# Fitting an antibody Fv to a helix-turn-helix protein

The site on this helix-turn-helix protein from Eubacteriales mixes greasy side chains with amides and charges of both signs, spread over helices and loops. That is an awkward chemical problem. A binder has to cover nonpolar surface while replacing the hydrogen bonds that nearby polar groups give up when they lose water.

The target sequence: MENKFASRLKILRMSHRMTQDQVANYLGASRQAIANYEHGKRECGIDSLIMLSDLFGVTVDYLVGHSDEKN

The starting antibody Fv: VH: QVQLVQSGAEVKKPGSSVKVSCKASGGNTDIYIGHWVRQAPGQGLEWMGIIFTVLDTTYYNQRFKGRVTITADESTSTAYMELSSLRSEDTAVYYCARESGDDENIGVITVWGQGTLVTVSS VL: DIVMTQTPLSLSVTPGQPASISCRSSQSVVDRFGFSRLHWYLQKPGQSPQLLIYEVSNRFSGVPDRFSGSGSGTDFTLKISRVEAEDVGVYYCMQTNRYPDTFGQGTKLEIK

Backbone model:
Amino acid sequence: MENKFASRLKILRMSHRMTQDQVANYLGASRQAIANYEHGKRECGIDSLIMLSDLFGVTVDYLVGHSDEKN
Amino acid sequence: QVQLVQSGAEVKKPGSSVKVSCKASGGNTDIYIGHWVRQAPGQGLEWMGIIFTVLDTTYYNQRFKGRVTITADESTSTAYMELSSLRSEDTAVYYCARESGDDENIGVITVWGQGTLVTVSS
Amino acid sequence: DIVMTQTPLSLSVTPGQPASISCRSSQSVVDRFGFSRLHWYLQKPGQSPQLLIYEVSNRFSGVPDRFSGSGSGTDFTLKISRVEAEDVGVYYCMQTNRYPDTFGQGTKLEIK
């Protein structure tokens, strides 16, 4: 079972040409945490969502799939 | 295991447009990072552009001066490349290609379509 | 745009002999994290291109170990330790550090 967060995180990361390690470093998390997010095994906390929104320049609503509007 | 199947060869007149399709199967439908690359007869590979479908974001080679439009239809797992205002020098094989989505292979094309010959002649 | 320049453009090799292909970029292909975004593809006669080596030196799955890549900054080399008949085709380097992504002109490898 996949949710939009996992797929949107992966696409956003790859379009910014970043590895999982680089996103992990930005969040202060482990690479495995990013891998777990992208495979839908775990969800990140609210602070991390806000940081990812800032990193990729998209809304939190877009990240979690509540909206298809990026801004 | 993802496979890219492109539409068939086309013969076009100068000044017209062509739209080549590229259907993905057997892959993860949540990841569409598609490249378009062409190859004129006896020539090298020329990168045309890339689409990131979830972001609805494209980057184009400016050598085409806005003649290229890359789109995708997620419901059919199909990407399209349209080249307008065709000239004889646009005669080429057009390839679609995709990145695997592998976390360690950023910017790396791992799957190529079979190519579509577009011939522009009067 | 980053211009990728390959030398030689054509190479004729006796089977079993080594081959070496150079790729130079007009600008650094090293990203802000220190990774060199330089890849090598082979297009065999009548086929679509296929990945050989990614990020300078990593062999793609199924690629024989007689293929190796090296280099840094703006100068990169693909080497084949012992050329075999199946290695015939055109070799391309590609950078993906800056849009537009760009290929070298290609190096045609033939068997002498």

Binder residues carry HC for the heavy chain or LC for the light chain, and residues without a prefix belong to the target. Numbering runs sequentially along each chain and follows no antibody scheme. All structures and binding effects here come from computation, not from experiment.

## 1. HC N105D/G107V

The predicted effect of HC N105D/G107V on binding is favorable. The starting Fv cannot be placed reliably on the target, so there are no earlier contacts to compare. Now, in CDR-H3, HC Val107 lies against Arg17, Met18 and Thr19, while HC Asp105 rests on Arg31 and forms a salt bridge with it, despite the like charge of nearby Asp21.

Valine offers nonpolar surface and restricts the backbone more than glycine does, and aspartate supplies a partner for arginine. Either could help, and their contributions cannot be separated. This becomes the working design.

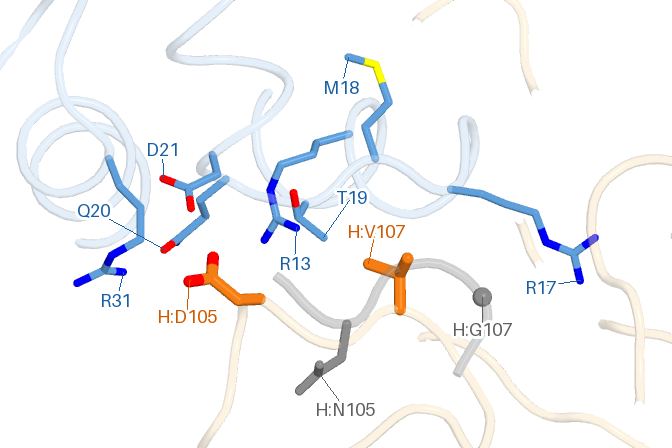
HC N105D/G107V near target Arg17, Met18, Thr19, Asp21 and Arg31, with the old binder laid onto the new pose, old side chains in gray, new ones in orange and target residues in blue. These views use one predicted model apiece and draw its polar contacts as dashes; the text goes by what most predictions agree on, which may be fewer bonds.

## 2. HC I31F

Introduce HC I31F and predicted binding stays about where it is. HC Ile31, in CDR-H1, has no consistent contact with the target, whereas the phenylalanine reaches Lys10, Ile11 and Met14. Touching more surface evidently need not bring a net gain. The working design keeps its isoleucine.

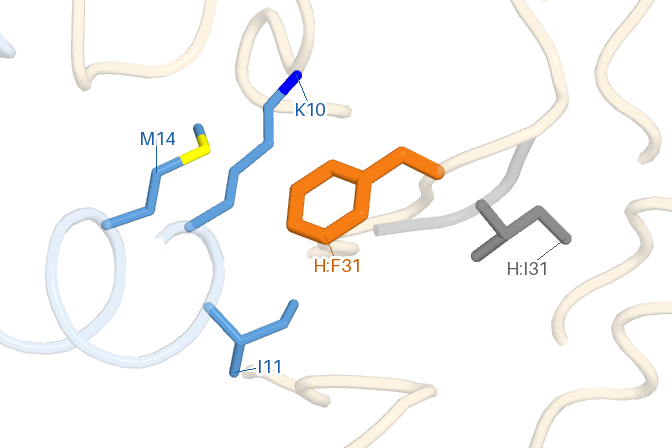
HC I31F beside target Lys10, Ile11 and Met14, with the old binder superposed on the new pose.

## 3. HC F52S

Swap in HC F52S and the Fv ends up a stronger predicted binder. In CDR-H2, HC Phe52 presses against Ser15, which the new serine only grazes. Around it, HC Ile33 and HC Val54 settle onto Ser15, and HC Ile50 onto Arg17. In exchange, HC Ile33 leaves Met14, HC Leu55 leaves Ile11, and LC Thr96 loses a backbone hydrogen bond to Arg17.

My reading is that removing a bulky ring opposite a small polar residue lets the neighbors seat better. The edit is carried forward.

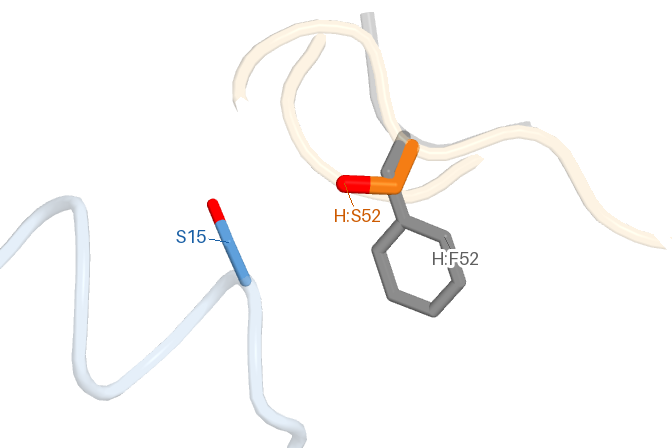
HC F52S opposite target Ser15, with the old binder superposed on the new pose.

## 4. LC R37Y/Y99R

With LC R37Y/Y99R in place, the Fv is expected to bind far worse. In the working design, LC Arg37 of CDR-L1 hydrogen-bonds to Gln22 and to the backbone of Arg17, and LC Tyr99 of CDR-L3 brushes Arg17. The edited Fv has no trustworthy placement, so its contacts are unknown.

Losing the arginine's hydrogen bonds could hurt, as could bringing a positive charge up to Arg17, but this pair cannot tell us which matters. Neither edit is kept.

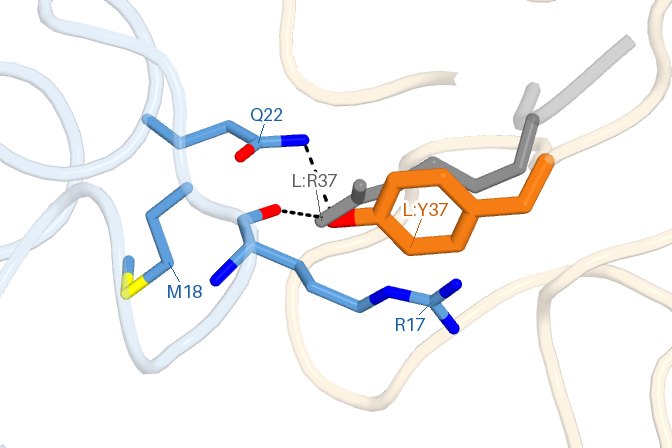
LC R37Y with target Arg17, Met18 and Gln22.

## 5. LC F35W

The computed effect of LC F35W is unfavorable. LC Phe35, in CDR-L1, lies across Asp21 and Gln22, and tryptophan covers the same residues, so the contacts do not explain the loss. The larger indole may be harder to accommodate while reaching nothing new. Phenylalanine stays.

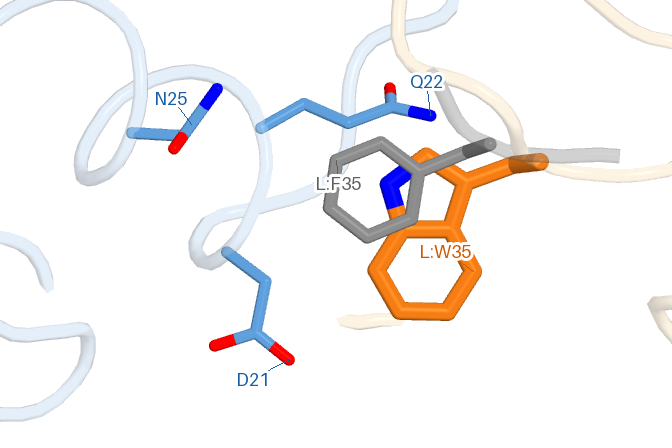
LC F35W next to target Asp21, Gln22 and Asn25.

## 6. LC E55D

Introduce LC E55D and you get a large improvement in predicted binding. LC Glu55, in CDR-L2, only skims Thr19 and Gln22, and the aspartate skims just Thr19. Elsewhere, HC Glu104 comes to rest against Gln20, while HC Tyr32 lets go of Met14.

The edit keeps the charge and removes a methylene. A shorter acid at the margin may let CDR-H3 sit more comfortably, though such modest shifts hardly account for the size of the gain. LC Asp55 joins the working design.

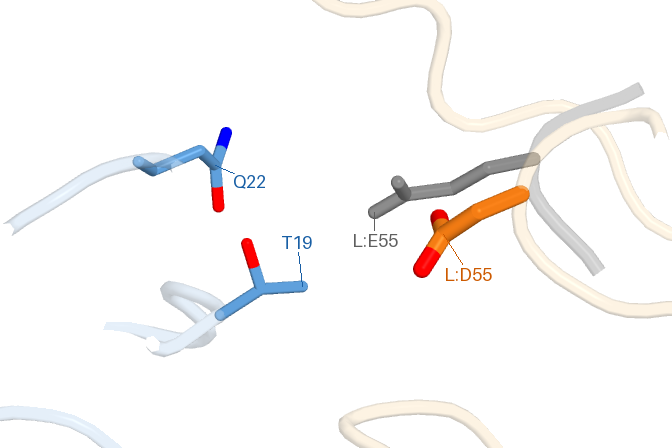
LC E55D near target Thr19 and Gln22.

## 7. LC S36I

Swap in LC S36I and the modelled binder ends up much weaker. Neither side chain at this CDR-L1 position keeps contact with the target. Even so, HC Glu104 loses its backbone hydrogen bond to Arg13 and its packing against Gln20, and HC Ile50 comes off Arg17.

New contacts from HC Ile33 to Met14, HC Asp105 to Thr19 and LC Arg37 to Gln22 do not compensate. I suspect that the branched side chain disturbs its loop and shifts the whole fit. Serine is retained.

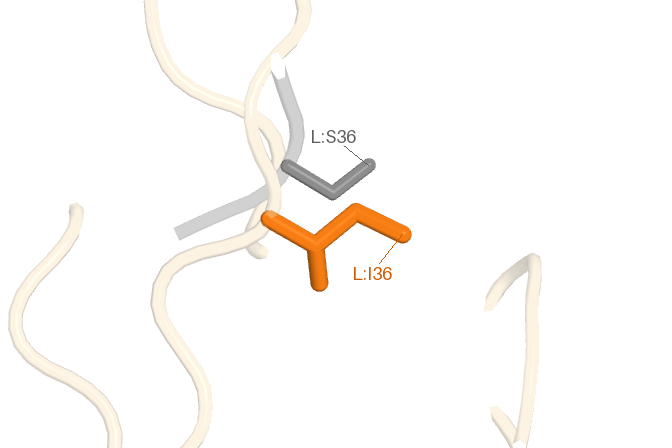
LC S36I, with no target residue near enough to be drawn.

## 8. HC I31F/LC V30L

With HC I31F/LC V30L in place, predicted binding is far worse. HC Phe31 reaches Met14, where the isoleucine has no lasting contact. LC position 30, in CDR-L1, stays off the target as either valine or leucine. Meanwhile, HC Ile33 loses Ser15 and LC Phe33 loses Gln22.

Each loss falls in an edited loop, which suggests local distortion, although this design alone cannot apportion the blame. Both edits are dropped.

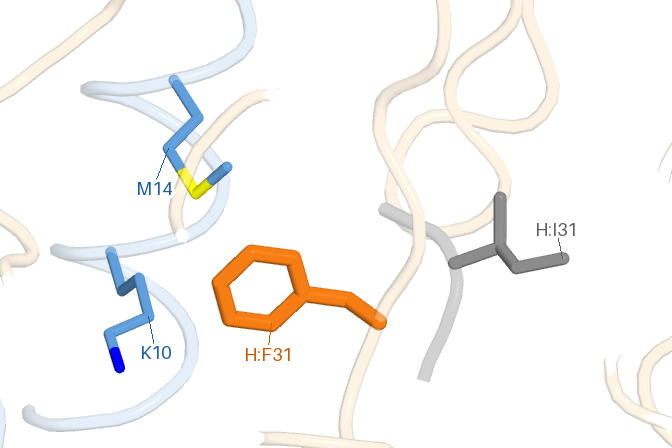
HC I31F near target Lys10 and Met14, with the old binder overlaid on the new pose.

## 9. HC I31F/V108A

The predicted effect of HC I31F/V108A is strongly unfavorable. Neither position holds a stable target contact before or after. HC Val54 loses its backbone hydrogen bond to Lys70, and HC Glu104 no longer lies against Gln20.

The electrostatics look better, since HC Asp105 gains a salt bridge to Arg31 and HC Glu104 moves away from Glu38, yet that is not enough. HC Val108 may support CDR-H3 from within, but it is never edited alone. The working design is unchanged.

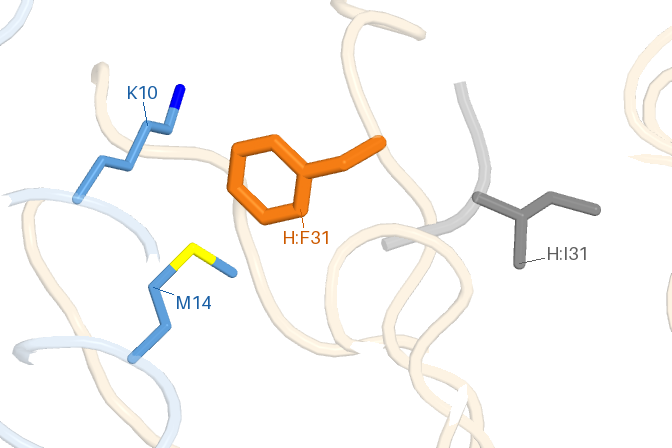
HC I31F with target Lys10 and Met14, the old binder laid onto the new pose.

## 10. HC V54Q

Introduce HC V54Q and you get a steep decline in computed binding. HC Val54, in CDR-H2, nestles against Ile11 and Ser15 and makes a backbone hydrogen bond to Lys70. Glutamine retains only Ile11.

Packing also goes between HC Ile50 and Arg17, HC Leu55 and His16, and LC Phe33 and Tyr26, although HC Ile33 gains Met14 and the light chain gains hydrogen bonds to Arg17 and Gln22. A long polar side chain seems a poor substitute for compact valine against this helix, and valine stays.

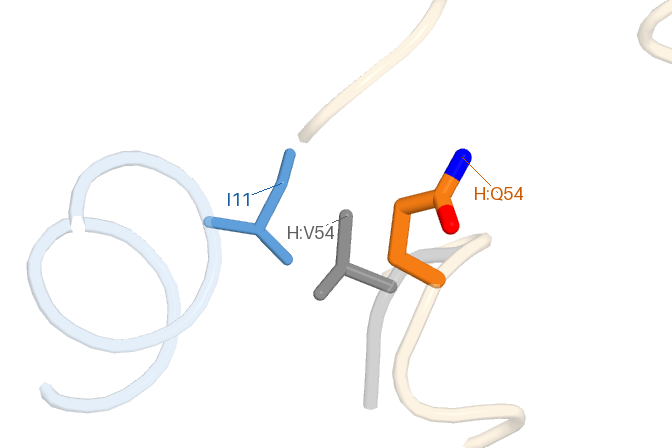
HC V54Q against target Ile11, with the old binder superposed on the new pose.

## 11. HC E104D

Swap in HC E104D and the Fv is predicted to bind much like the working design. HC Glu104, in CDR-H3, both packs against and hydrogen-bonds to Gln20 and His39, makes a backbone hydrogen bond to Arg13, and sits near the negative Glu38.

Aspartate keeps the bonds to Arg13 and His39. It gives up the packing and the Gln20 bond, but avoids Glu38 and forms a salt bridge with Lys10. This looks like an even trade, and the working design keeps glutamate.

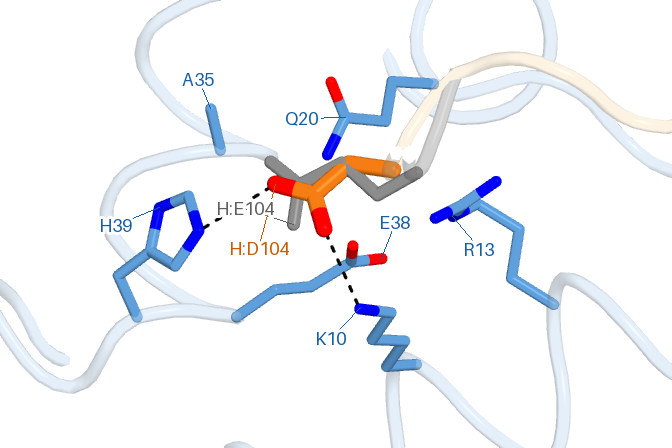
HC E104D among target Lys10, Arg13, Gln20, Glu38 and His39.

## 12. HC I31F

With HC I31F alone in the present working design, the Fv is expected to bind worse. The ring finds Ile11, which the isoleucine does not hold, but HC Val107 trades Thr19 for Met14 and LC Phe35 loses Asn25.

The same edit is roughly neutral in design 2, so its cost appears to depend on the background. The larger losses in designs 8 and 9 suggest that LC V30L and HC V108A each add harm, at least alongside this ring. The edit is not kept.

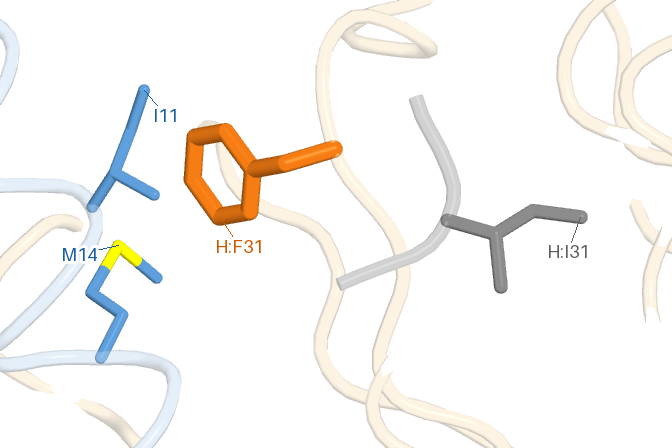
HC I31F beside target Ile11 and Met14, with the old binder overlaid on the new pose.

## 13. HC V54H

The modelled effect of HC V54H is very unfavorable. Like glutamine, histidine keeps Ile11 but loses valine's contact with Ser15 and the backbone bond to Lys70. HC Tyr32 regains Met14 without rescuing the design. Two larger, more polar replacements now fail alike, which points to a need for something small and nonpolar. HC Val54 remains.

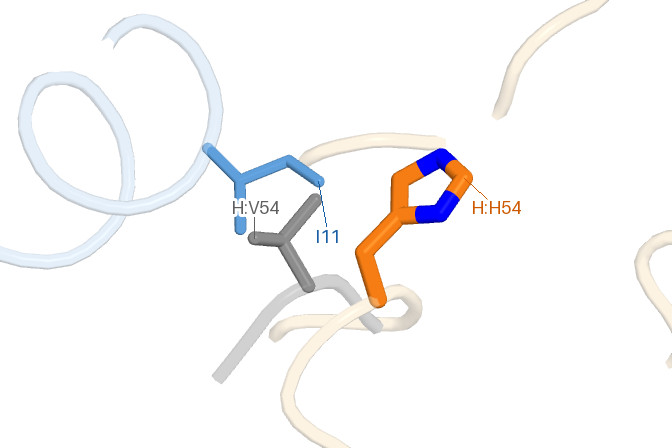
HC V54H against target Ile11, with the old binder laid onto the new pose.

## 14. HC D105Y/LC D31Q

Introduce HC D105Y/LC D31Q and predicted binding falls sharply. In the working design, HC Asp105 hydrogen-bonds to the backbone of Gln20, close to Asp21. Tyrosine instead lies against Arg31 and hydrogen-bonds to it. In CDR-L1, LC Gln31 preserves the aspartate's hydrogen bond to Gln22, while over in CDR-H3, HC Glu104 loses its packing against His39.

The Gln20 backbone bond may be worth more than relief from Asp21, but both edits remove a negative charge and either could be responsible. Both aspartates stay.

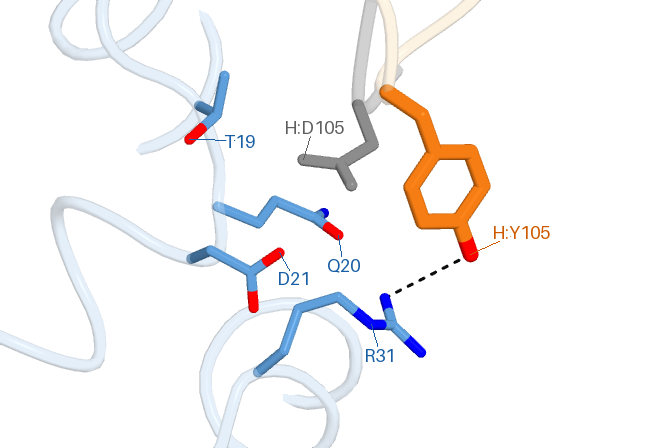
HC D105Y with target Thr19, Gln20, Asp21 and Arg31.

## 15. HC E99A/V107D

Swap in HC E99A/V107D and the Fv ends up a far weaker predicted binder. HC Glu99, in CDR-H3, forms a salt bridge with Arg17, whereas alanine merely brushes Met14. HC Asp107 keeps valine's contacts with Arg17 and Met18 but loses Thr19, and HC Glu104 stops packing against Gln20.

Breaking an ion pair and pressing a carboxylate into a spot that valine fills could both be costly. Their shares are unknown, and neither edit is carried forward.

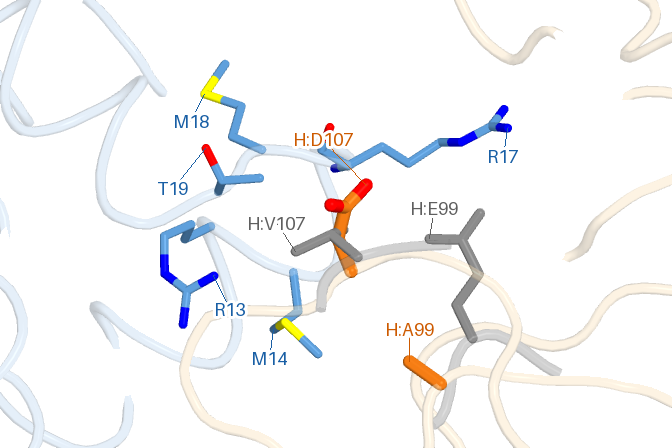
HC E99A/V107D around target Arg13, Met14, Arg17, Met18 and Thr19.

## 16. LC R37L

With LC R37L in place, the Fv is predicted to bind worse. Leucine's side chain cannot reproduce the hydrogen bond from LC Arg37 to the Arg17 backbone, and it only grazes Gln22. HC Glu104 shifts from Glu38 toward Lys10, losing its Gln20 packing and its His39 hydrogen bond.

HC Ile33 gains Arg17 and HC Asp105 pairs with Arg13, but these do not cover the loss. As design 4 also suggests, the arginine probably helps hold the target loop in register. It is retained.

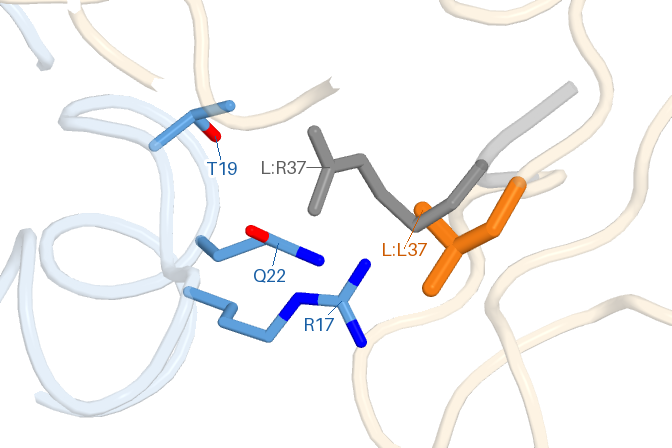
LC R37L near target Arg17, Thr19 and Gln22.

## 17. HC E99D/LC F35L

The computed effect of HC E99D/LC F35L is heavily unfavorable. HC Asp99 rests on Met14 and lacks glutamate's salt bridge to Arg17. LC Phe35 covers Asp21, Gln22 and Asn25, whereas leucine makes only glancing contact with Thr19 and Gln22. HC Ile50 also loses Arg17, HC Val107 loses Thr19, and LC Phe33 loses Tyr26.

Aspartate seems too short for the ion pair, and leucine lacks the ring's flat face, though the two effects are not separated here. Neither edit is kept.

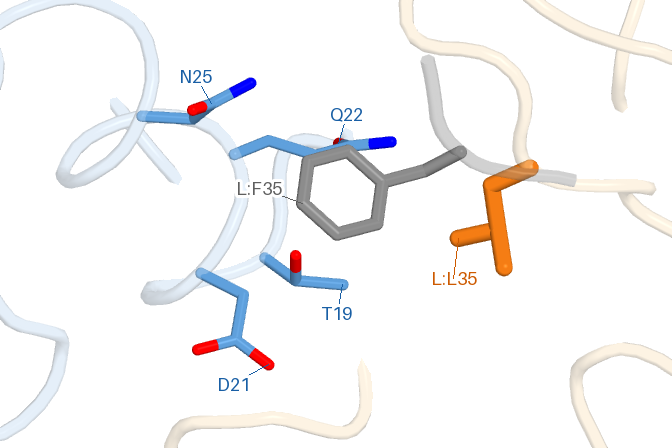
LC F35L beside target Thr19, Asp21, Gln22 and Asn25.

## The resulting Fv

The best design overall carries HC F52S/N105D/G107V and LC E55D. It is predicted to bind far better than the starting Fv, with moderate confidence in the modelled interface.

Its sequence: VH: QVQLVQSGAEVKKPGSSVKVSCKASGGNTDIYIGHWVRQAPGQGLEWMGIISTVLDTTYYNQRFKGRVTITADESTSTAYMELSSLRSEDTAVYYCARESGDDEDIVVITVWGQGTLVTVSS VL: DIVMTQTPLSLSVTPGQPASISCRSSQSVVDRFGFSRLHWYLQKPGQSPQLLIYDVSNRFSGVPDRFSGSGSGTDFTLKISRVEAEDVGVYYCMQTNRYPDTFGQGTKLEIK

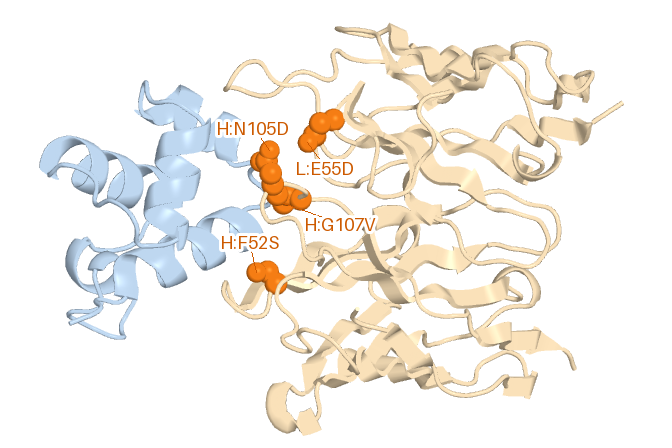
The whole final complex, with the target in pale blue, the binder in pale orange and the side chains that differ from the start as orange spheres.

## What this target wants

The predictions favor a binder organized around the target loop from Arg17 to Thr19. Arg17 takes salt bridges from HC Glu99 and LC Asp101, packing from HC Ile50 and LC Tyr99, and a hydrogen bond to its backbone from LC Arg37. That suggests acids with enough reach, a long hydrogen-bond donor, and a compact hydrophobe such as HC Val107 lying along the loop.

On the Ile11 to His16 helix, the models prefer aliphatic packing from HC Ile33, HC Val54 and HC Leu55, with a small residue at HC 52. On the Asp21 to Tyr26 stretch, they favor the phenyl rings of LC Phe33 and LC Phe35, with LC Asp31 bonding to Gln22. HC Asp105 holds the Gln20 backbone. Either acid serves at HC 104, while the shorter one is strongly preferred at LC 55.

The predictions argue against larger polar residues at HC 54, tryptophan at LC 35, phenylalanine at HC 31, and removing the partners of Arg17. They also call for care at loop positions such as LC 36, where a side chain can lower predicted binding sharply without any lasting contact of its own.